# A nanobody against dihydrofolate reductase, mutant by mutant

The binder covered a loop-rich surface of dihydrofolate reductase from Pseudomonadota, where prolines and aromatic side chains lay among charged residues, with helices alongside.

Target sequence: MSFKRPKLMMIVAMAKNRMIGKDNQMPWHLPDDLKYFKAQTLNKPVIMGRKTFESIGARPLPNRPNLVISRNPDFQAEGIQVFDSVELAIESVAEADEVVIMGGAQLYAQWLDKVDRLLITEVDAAPEGDAFFPVIDRQAWREVSRQHHPADARHPFAFDFVEYHKRT

Starting nanobody: QVQLVESGGGLVQPGGSLRLSCAASGFTISKYLMSWVRQAPGEGFEWVSSIRGNVVFPDGDSAKGRFTTSRDDAKNTLYLQMSNLQPEDTGVYYCATIRLISPEEAEVSWGQGTQVTVSS

Structure prediction before any mutation:
Amino acid sequence: MSFKRPKLMMIVAMAKNRMIGKDNQMPWHLPDDLKYFKAQTLNKPVIMGRKTFESIGARPLPNRPNLVISRNPDFQAEGIQVFDSVELAIESVAEADEVVIMGGAQLYAQWLDKVDRLLITEVDAAPEGDAFFPVIDRQAWREVSRQHHPADARHPFAFDFVEYHKRT
Amino acid sequence: QVQLVESGGGLVQPGGSLRLSCAASGFTISKYLMSWVRQAPGEGFEWVSSIRGNVVFPDGDSAKGRFTTSRDDAKNTLYLQMSNLQPEDTGVYYCATIRLISPEEAEVSWGQGTQVTVSS
């Protein structure tokens, strides 16, 4: 009997030009986007590249299995599991209902066409950067919801929480 | 206590220049993301620029290259050098810091803003 395969999703905040970073840094931290990220990923396994893990302070996200992709056999950190491929990470959590891919750019590019849904925070800015989310083909992806968040006393940028589902 | 105080705003003719300052206390600005944000009359907030470490966003194209963001770490002060100002640059300019206190929590502090008015 084969194991059930989890559904796969991606979560990302990106600028209008699809920029997701420059020199492993962002021009924003958006408190309500961080709350959204926590709410959407809590109790789900999260898969990330080693650079992404380091960018969040090399500390595991609480209350979620943290699955970090690295081909360096010596890479280790407390509170995470390390795999040399996304496929092995997914196999390790085959009982999960859904698994989240949270970056970076290489994982997004490699896995975009293999995931079932996208949670995209579209930030109303277009800064130059060196890391980008791949182009979202609107023939392959359907927007199913969009919720606007204005700039305010805690948010220097407006943004939309957007959900896309893969077209069948 | 975190405090941000903007200064350097005022009335200027089109084509003029202003240098905005944001004096920070209660934290070391070189360790955190610092931003300039503006709000034109009757409009929402518009991000102008950010600086974090040695990286400035956007690279040299804030307000079509007319604005330059910099930081003086010895004075714990953020600057916005504005040149060739136009009437559409009129608004309240805010300095903000965004401090990530955990991977999932950020704390944001704003100054009270400084008014910039570009009018003949």
């Amino acid at each position: 009997m084969s194991f059930k395969r989890p559904k796969l999703m991606m979560i990302v905040a990106m600028a209008k030009n699809r920029m997701i970073g420059k020199d492993n840094q962002m021009p924003w931290h958006l408190p309500d986007d961080l709350k959204y990220f926590k709410a959407q990923t809590l109790n789900k396994p999260v898969i990330m590249g080693r650079k992404t893990f380091e960018s969040i302070g090399a500390r595991p996200l609480p209350n979620r299995p943290n699955l970090v992709i690295s081909r360096n056999p010596d890479f280790q950190a407390e509170g995470i599991q390390v795999f040399d491929s996304v496929e092995l990470a997914i196999e390790s959590v085959a009982e999960a209902d859904e698994v989240v891919i949270m970056g970076g750019a290489q994982l997004y590019a490699q896995w975009l066409d293999k995931v079932d849904r996208l949670l995209i925070t579209e930030v109303d800015a277009a800064p130059e950067g060196d890391a980008f989310f791949p182009v979202i083909d609107r023939q392959a992806w359907r927007e199913v919801s969009r919720q606007h968040h204005p700039a305010d006393a805690r948010h220097p940028f407006a943004f939309d929480f957007v959900e896309y589902h893969k077209r069948t | 206590q975190v405090q941000l105080v903007e200064s350097g705003g005022g009335l200027v003719q089109p084509g003029g220049s202003l240098r905005l300052s944001c004096a920070a206390s209660g934290f070391t600005i070189s360790k955190y993301l610092m931003s300039w944000v503006r709000q034109a009359p009757g409009e929402g907030f518009e991000w102008v620029s950010s600086i974090r470490g040695n990286v400035v966003f956007p690279d040299g194209d804030s307000a079509k290259g007319r604005f330059t963001t910099s930081r003086d770490d010895a004075k714990n002060t953020l600057y916005l050098q504005m040149s060739n100002l136009q009437p559409e640059d009129t608004g309240v300019y805010y300095c903000a810091t965004i401090r990530l206190i955990s991977p999932e929590e950020a704390e944001v502090s704003w100054g009270q803003g400084t008014q910039v008015t570009v009018s003949s």

Nanobody CDR1 and CDR2 met the target loop from Lys22 to His29, the framework covered the target segment from Ala151 to Phe157, and CDR3 reached target Lys38, Leu61 and Arg64. Numbering is sequential along each chain, not an antibody scheme. Each mutant was built from, and compared with, the best design so far, called the incumbent. All structures and binding effects were computed, and would need confirming by experiment.

## 1. I98D and S102T

In CDR3, Ile98 rested against target His29 and Pro156, while Ser102 had no lasting contact. The mutant was predicted to perform like the incumbent, which stayed. Asp98 left Pro156 but hydrogen-bonded to the His29 backbone, perhaps an even trade; Thr102 remained free.

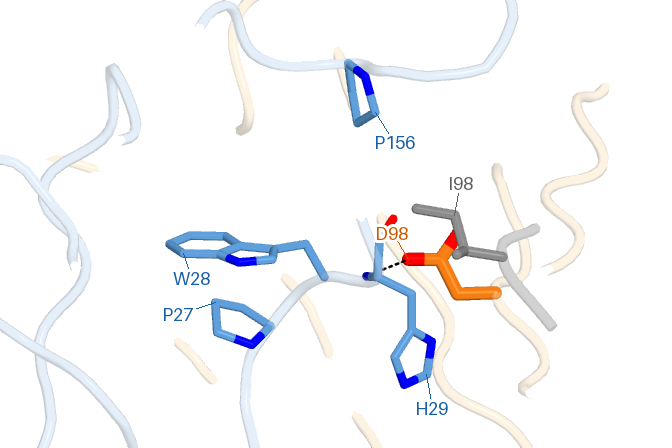
I98D near target His29 and Pro156, with the old side chain gray, the new one orange and target residues blue. The close-ups each come from a single predicted structure, whose polar contacts are dashed; the text counts only contacts that most of the models share.

## 2. E104D and A106V

CDR3 Glu104 formed a salt bridge with target Arg64 and lay against Lys38 and Leu61; binder Ala106 grazed target His29, Pro31, Leu34 and Arg154. The modeled complex was destabilized, and the pair was dropped. No reliable pose emerged. Aspartate may have been too short for the bridge, or valine too bulky.

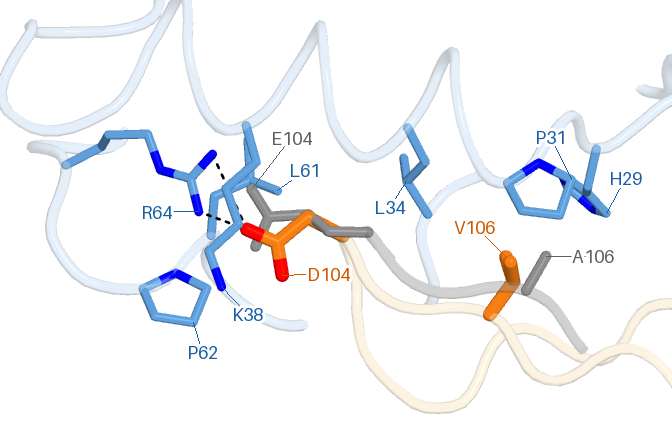
E104D and A106V near target Leu34, Lys38, Leu61 and Arg64.

## 3. V55Q

CDR2 Val55 touched target Lys22 and Asp23. With V55Q, predicted affinity rose, and the mutant became the incumbent. Gln55 kept both contacts and hydrogen-bonded to Asp23, suggesting that an amide suited this charged patch. A salt bridge also formed between binder Asp61 and target Lys16, while that between binder Asp59 and target Lys22 disappeared.

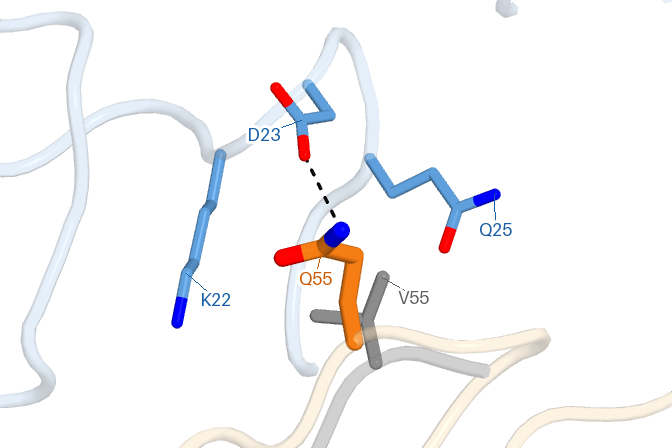
V55Q beside target Lys22, Asp23 and Gln25.

## 4. L33Y and S102K

CDR1 Leu33 lay on target Pro27 and Trp28; binder Ser102 brushed target Arg59. The mutant was predicted to fall far short of the incumbent and was discarded. Its pose was uncertain, but tyrosine may have crowded the loop, or lysine been repelled by Arg59.

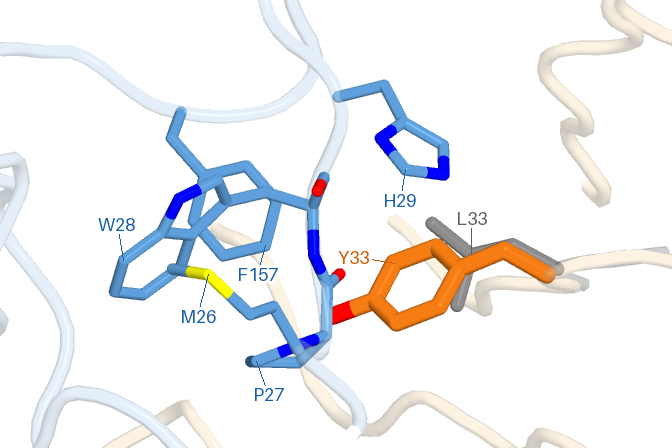
L33Y, laid onto the earlier design's pose, near target Pro27 and Trp28.

## 5. S50G and D59E

In CDR2, Ser50 touched target Pro27 and hydrogen-bonded to its backbone, while Asp59 grazed target Ala126. When the pair was modeled, the complex was destabilized, so neither was kept. Gly50 lost contact and Glu59 stayed peripheral. Despite gains elsewhere, binder Leu33 left target Pro27 and Trp28, and binder Val37 left target Pro156. The serine hydroxyl may have helped seat the binder.

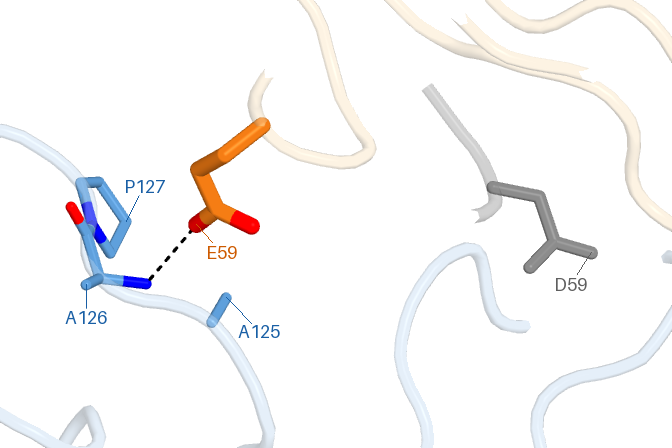
D59E near target Ala126 and Pro127, with the old binder laid onto the new pose.

## 6. Q55R and P103E

Binder Gln55 engaged target Lys22 and Asp23, and CDR3 Pro103 leaned on target Arg59 and Leu61. Predicted affinity fell sharply, and the incumbent stood. The mutant could not be placed reliably. Arginine near Lys22 or a carboxylate against Leu61 could each have been costly.

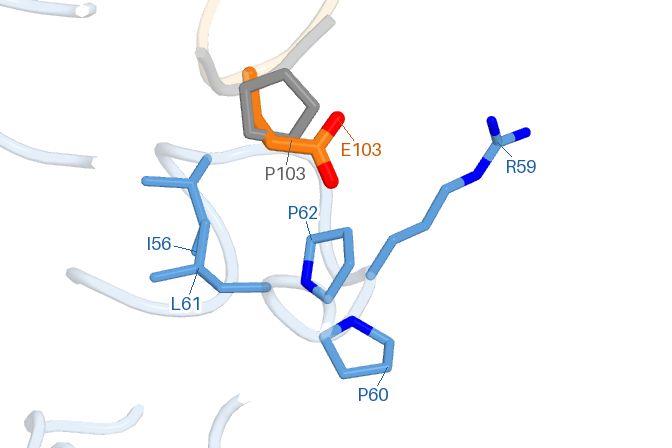
P103E near target Ile56, Arg59 and Leu61.

## 7. V108Y

CDR3 Val108 sat against target Pro31 and Arg154. In the predictions, the mutant greatly underperformed the incumbent and was set aside. No dependable pose showed why, though the ring plausibly needed more room than this site offered.

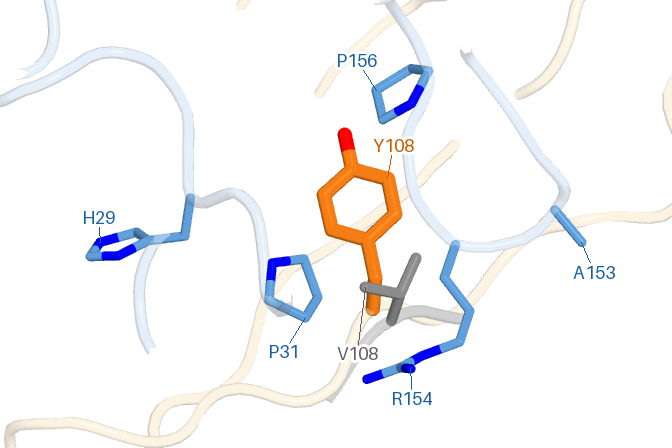
V108Y near target Pro31 and Arg154.

## 8. E104I

Binder Glu104 paired with target Arg64 and touched Lys38 and Leu61. When E104I was modeled, the complex was strongly destabilized, and glutamate was retained. Ile104 met target Phe37 and Lys38 but could form no salt bridge, and binder Phe57 left target Gln25 and Met26. Together with the aspartate mutant, this suggested a need for both charge and reach.

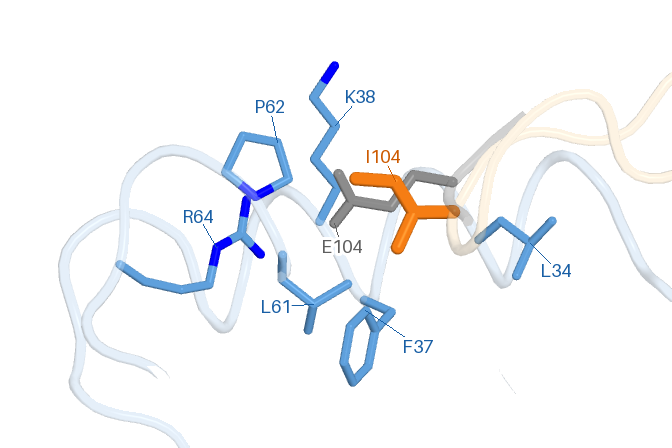
E104I among target Phe37, Lys38, Leu61 and Arg64.

## 9. S35Y and P58S

CDR1 Ser35 scarcely reached target Pro27, and CDR2 Pro58 skimmed target Ala126 to Glu128. Predicted affinity rose, and both substitutions entered the incumbent. Tyr35 nestled against target Trp28, Pro156 and Phe157 and hydrogen-bonded to the His29 backbone, while Ser58 stayed marginal. Filling space between two target loops was the likelier explanation, although neither substitution was tested alone.

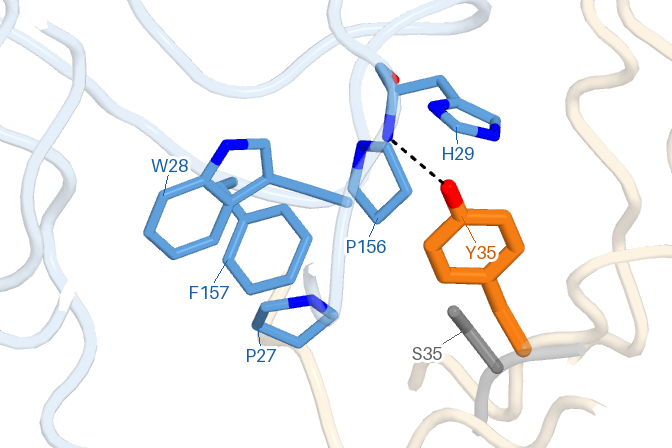
S35Y among target Trp28, His29, Pro156 and Phe157.

## 10. S58N and I98L

Binder Ser58 skimmed target Ala126 to Glu128; binder Ile98 contacted target His29, Pro31 and Pro156. The mutant was predicted to trail the incumbent by a wide margin and was dropped. Asn58 remained marginal, Leu98 kept only His29, and framework Trp47 lost its packing and backbone hydrogen bond with Pro156. Leucine's different branching may have unsettled this junction.

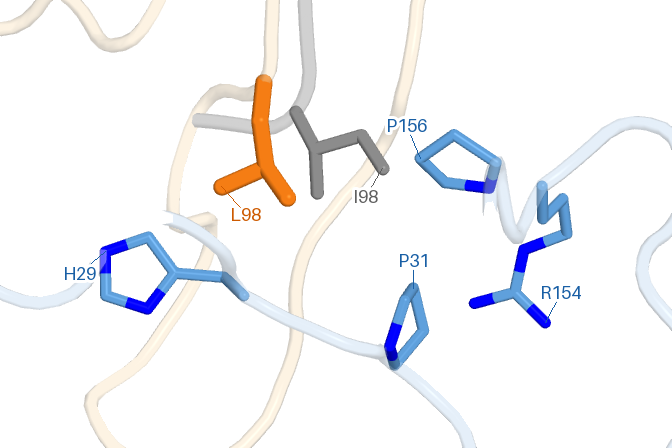
I98L near target His29, Pro31 and Pro156.

## 11. S102T

Binder Ser102 had no persistent partner. With S102T alone, the modeled complex was essentially unaffected, and serine stayed. Thr102 only brushed target Arg59, consistent with a position at the rim.

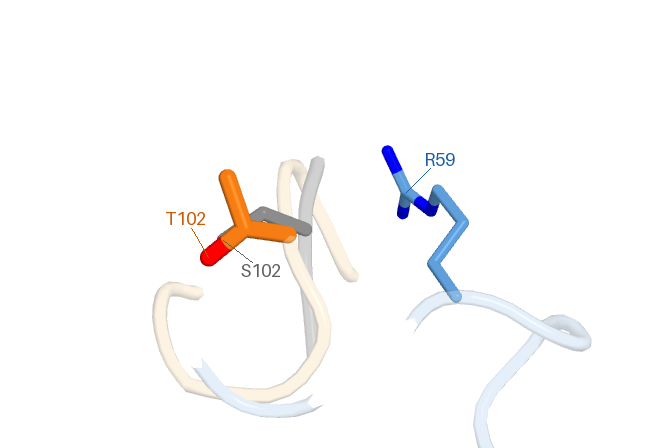
S102T near target Arg59.

## 12. Y35H and I98M

Binder Tyr35 spanned target Trp28, His29, Pro156 and Phe157; binder Ile98 touched target His29, Pro31 and Pro156. Computed affinity fell, so the incumbent remained. His35 kept only Pro156, Met98 exchanged Pro31 for Trp28, and binder Trp47 lost its hold on Pro156. Histidine was probably too short to reach the His29 backbone, though methionine may also have contributed.

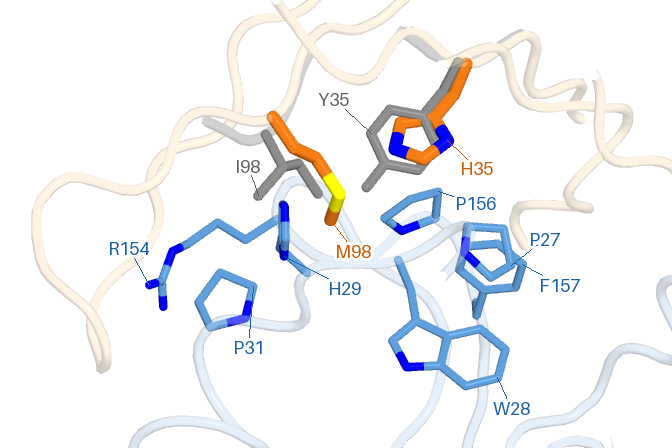
Y35H and I98M near target Trp28, His29 and Pro156.

## 13. S102E

Binder Ser102 made no sustained contact. The glutamate mutant was predicted to roughly match the incumbent and was not adopted. Glu102 did form a salt bridge with target Arg59, but the cost of shedding water may have offset it.

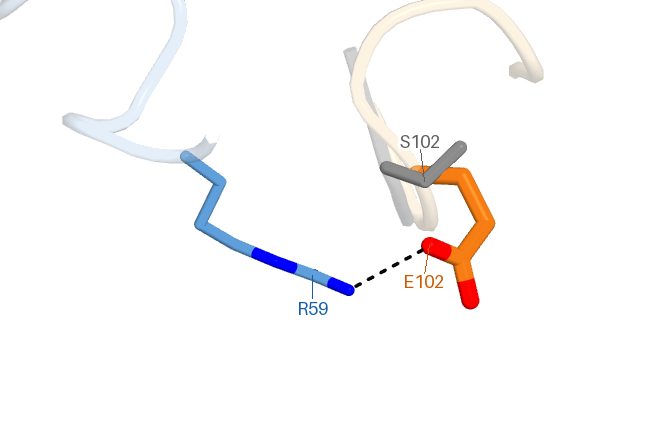
S102E near target Arg59.

## 14. I101L

CDR3 Ile101 had no steady partner on the target. When I101L was modeled, stability hardly changed, and isoleucine stayed. Leu101 merely grazed target Arg59, probably too lightly to matter.

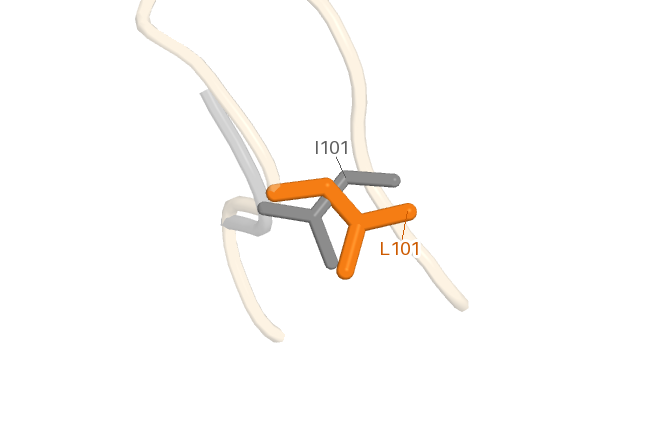
I101L, with no target residue close enough to be drawn.

## 15. L33F and S102G

Binder Leu33 covered target Pro27, Trp28 and His29, while binder Ser102 was unengaged. Predicted affinity dropped steeply, and both substitutions were discarded. Phe33 lost His29, Gly102 stayed free, and binder Trp47 lost its backbone bond to target Pro156. As with tyrosine, a ring at 33 may have fitted poorly, although glycine could also have loosened CDR3.

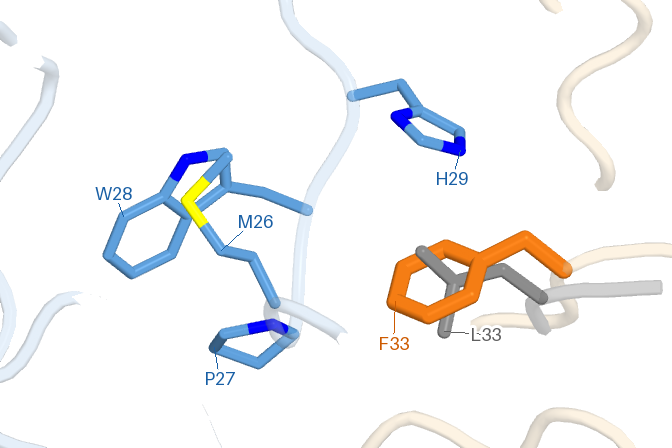
L33F beside target Pro27, Trp28 and His29.

## 16. N54G and I98N

CDR2 Asn54 had no lasting contact; binder Ile98 rested on target His29, Pro31 and Pro156. The mutant was predicted to outperform the incumbent and replaced it. Asn98 packed against His29 and Pro31, bonded to His29 through its own backbone, and hydrogen-bonded to the backbones of target His29 and Arg154. Its amide plausibly tied the two loops together. Gly54 stayed free, but might have altered CDR2's shape.

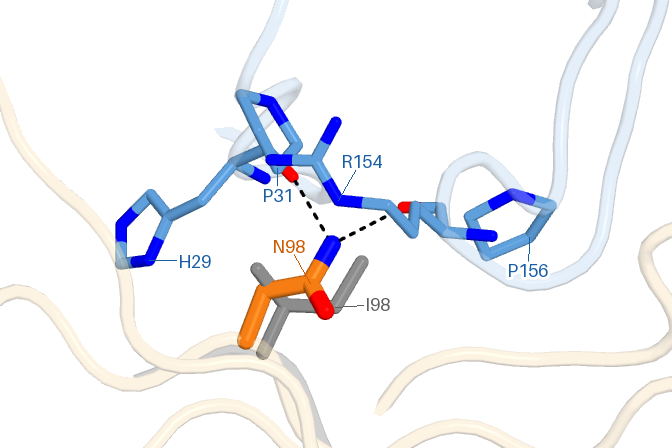
I98N among target His29, Pro31, Arg154 and Pro156.

## 17. P103I

Binder Pro103 leaned on target Leu61. When P103I was modeled, the complex was greatly destabilized, and proline stayed. Ile103 touched target Ile56 as well as Leu61, yet binder Asn98 lost its bond to target Arg154. Proline's rigidity probably mattered more than extra hydrophobic contact.

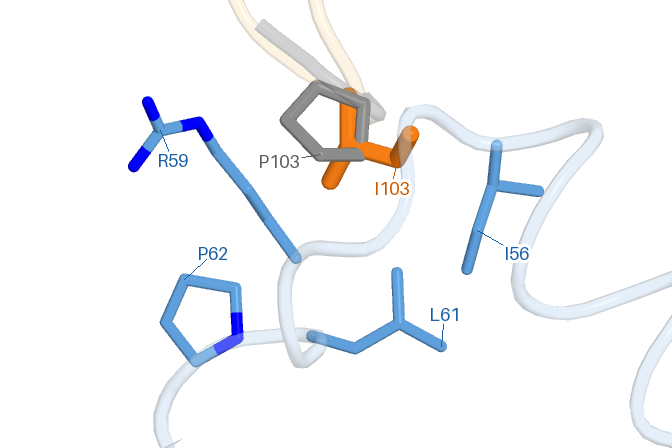
P103I near target Ile56 and Leu61.

## 18. Y35L and P103A

Binder Tyr35 touched target Trp28 and Pro156 and bonded to the His29 backbone; binder Pro103 met target Leu61. Predicted affinity fell, and neither substitution was kept. Leu35 contacted target Pro156 and Phe157 without the hydrogen bond, and Ala103 made only glancing contacts. Binder Trp47 and Asn98 lost their bonds to target Pro156 and Arg154, respectively. Losing either the phenol group or proline's constraint could have been responsible.

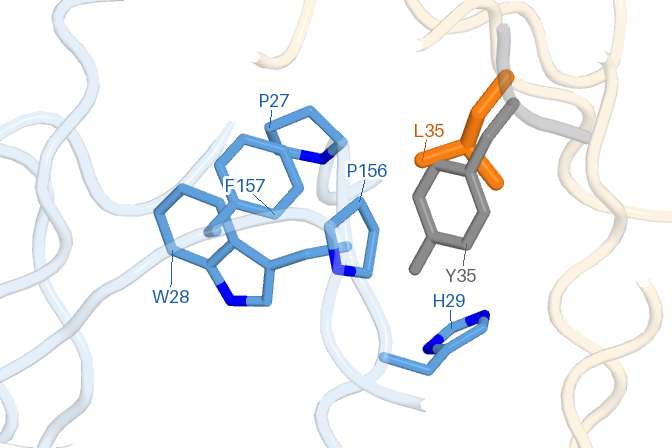
Y35L near target Trp28, His29, Pro156 and Phe157.

## The resulting design

Mutant 16 was the best overall. It carried S35Y, N54G, V55Q, P58S and I98N, and was predicted to bind far better than the starting nanobody, with a confidently modeled interface.

Final sequence: QVQLVESGGGLVQPGGSLRLSCAASGFTISKYLMYWVRQAPGEGFEWVSSIRGGQVFSDGDSAKGRFTTSRDDAKNTLYLQMSNLQPEDTGVYYCATNRLISPEEAEVSWGQGTQVTVSS

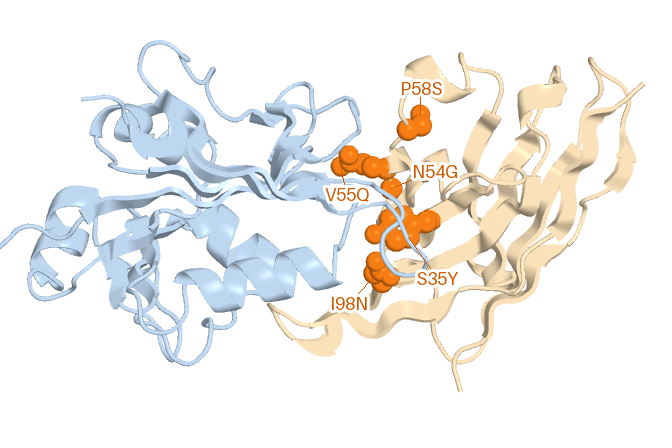
The final complex, with the target pale blue, the binder pale orange and side chains that differ from the start as orange spheres.

## What this target wants

The predictions favored side chains that combined packing with hydrogen bonds to the target's loop backbones: binder Tyr35 to target His29, and binder Asn98 to target His29 and Arg154. Each arrived with a second substitution, so their individual roles remained inferences. Single substitutions supported glutamine at binder position 55 beside target Asp23, proline at 103 against target Leu61, and glutamate at 104 facing target Arg64.

The favored designs also kept binder Leu33 and Ser50 on target Pro27, and several mutants predicted to be weaker lost the backbone bond from framework Trp47 to target Pro156. Binder positions 101 and 102 tolerated the single changes tried without predicted gain, even with a new salt bridge. The predictions argued against tyrosine at 108 and isoleucine at 103 or 104. Less directly, through paired substitutions, they disfavored aromatic rings at 33, histidine or leucine at 35, glycine at 50, and leucine or methionine at 98.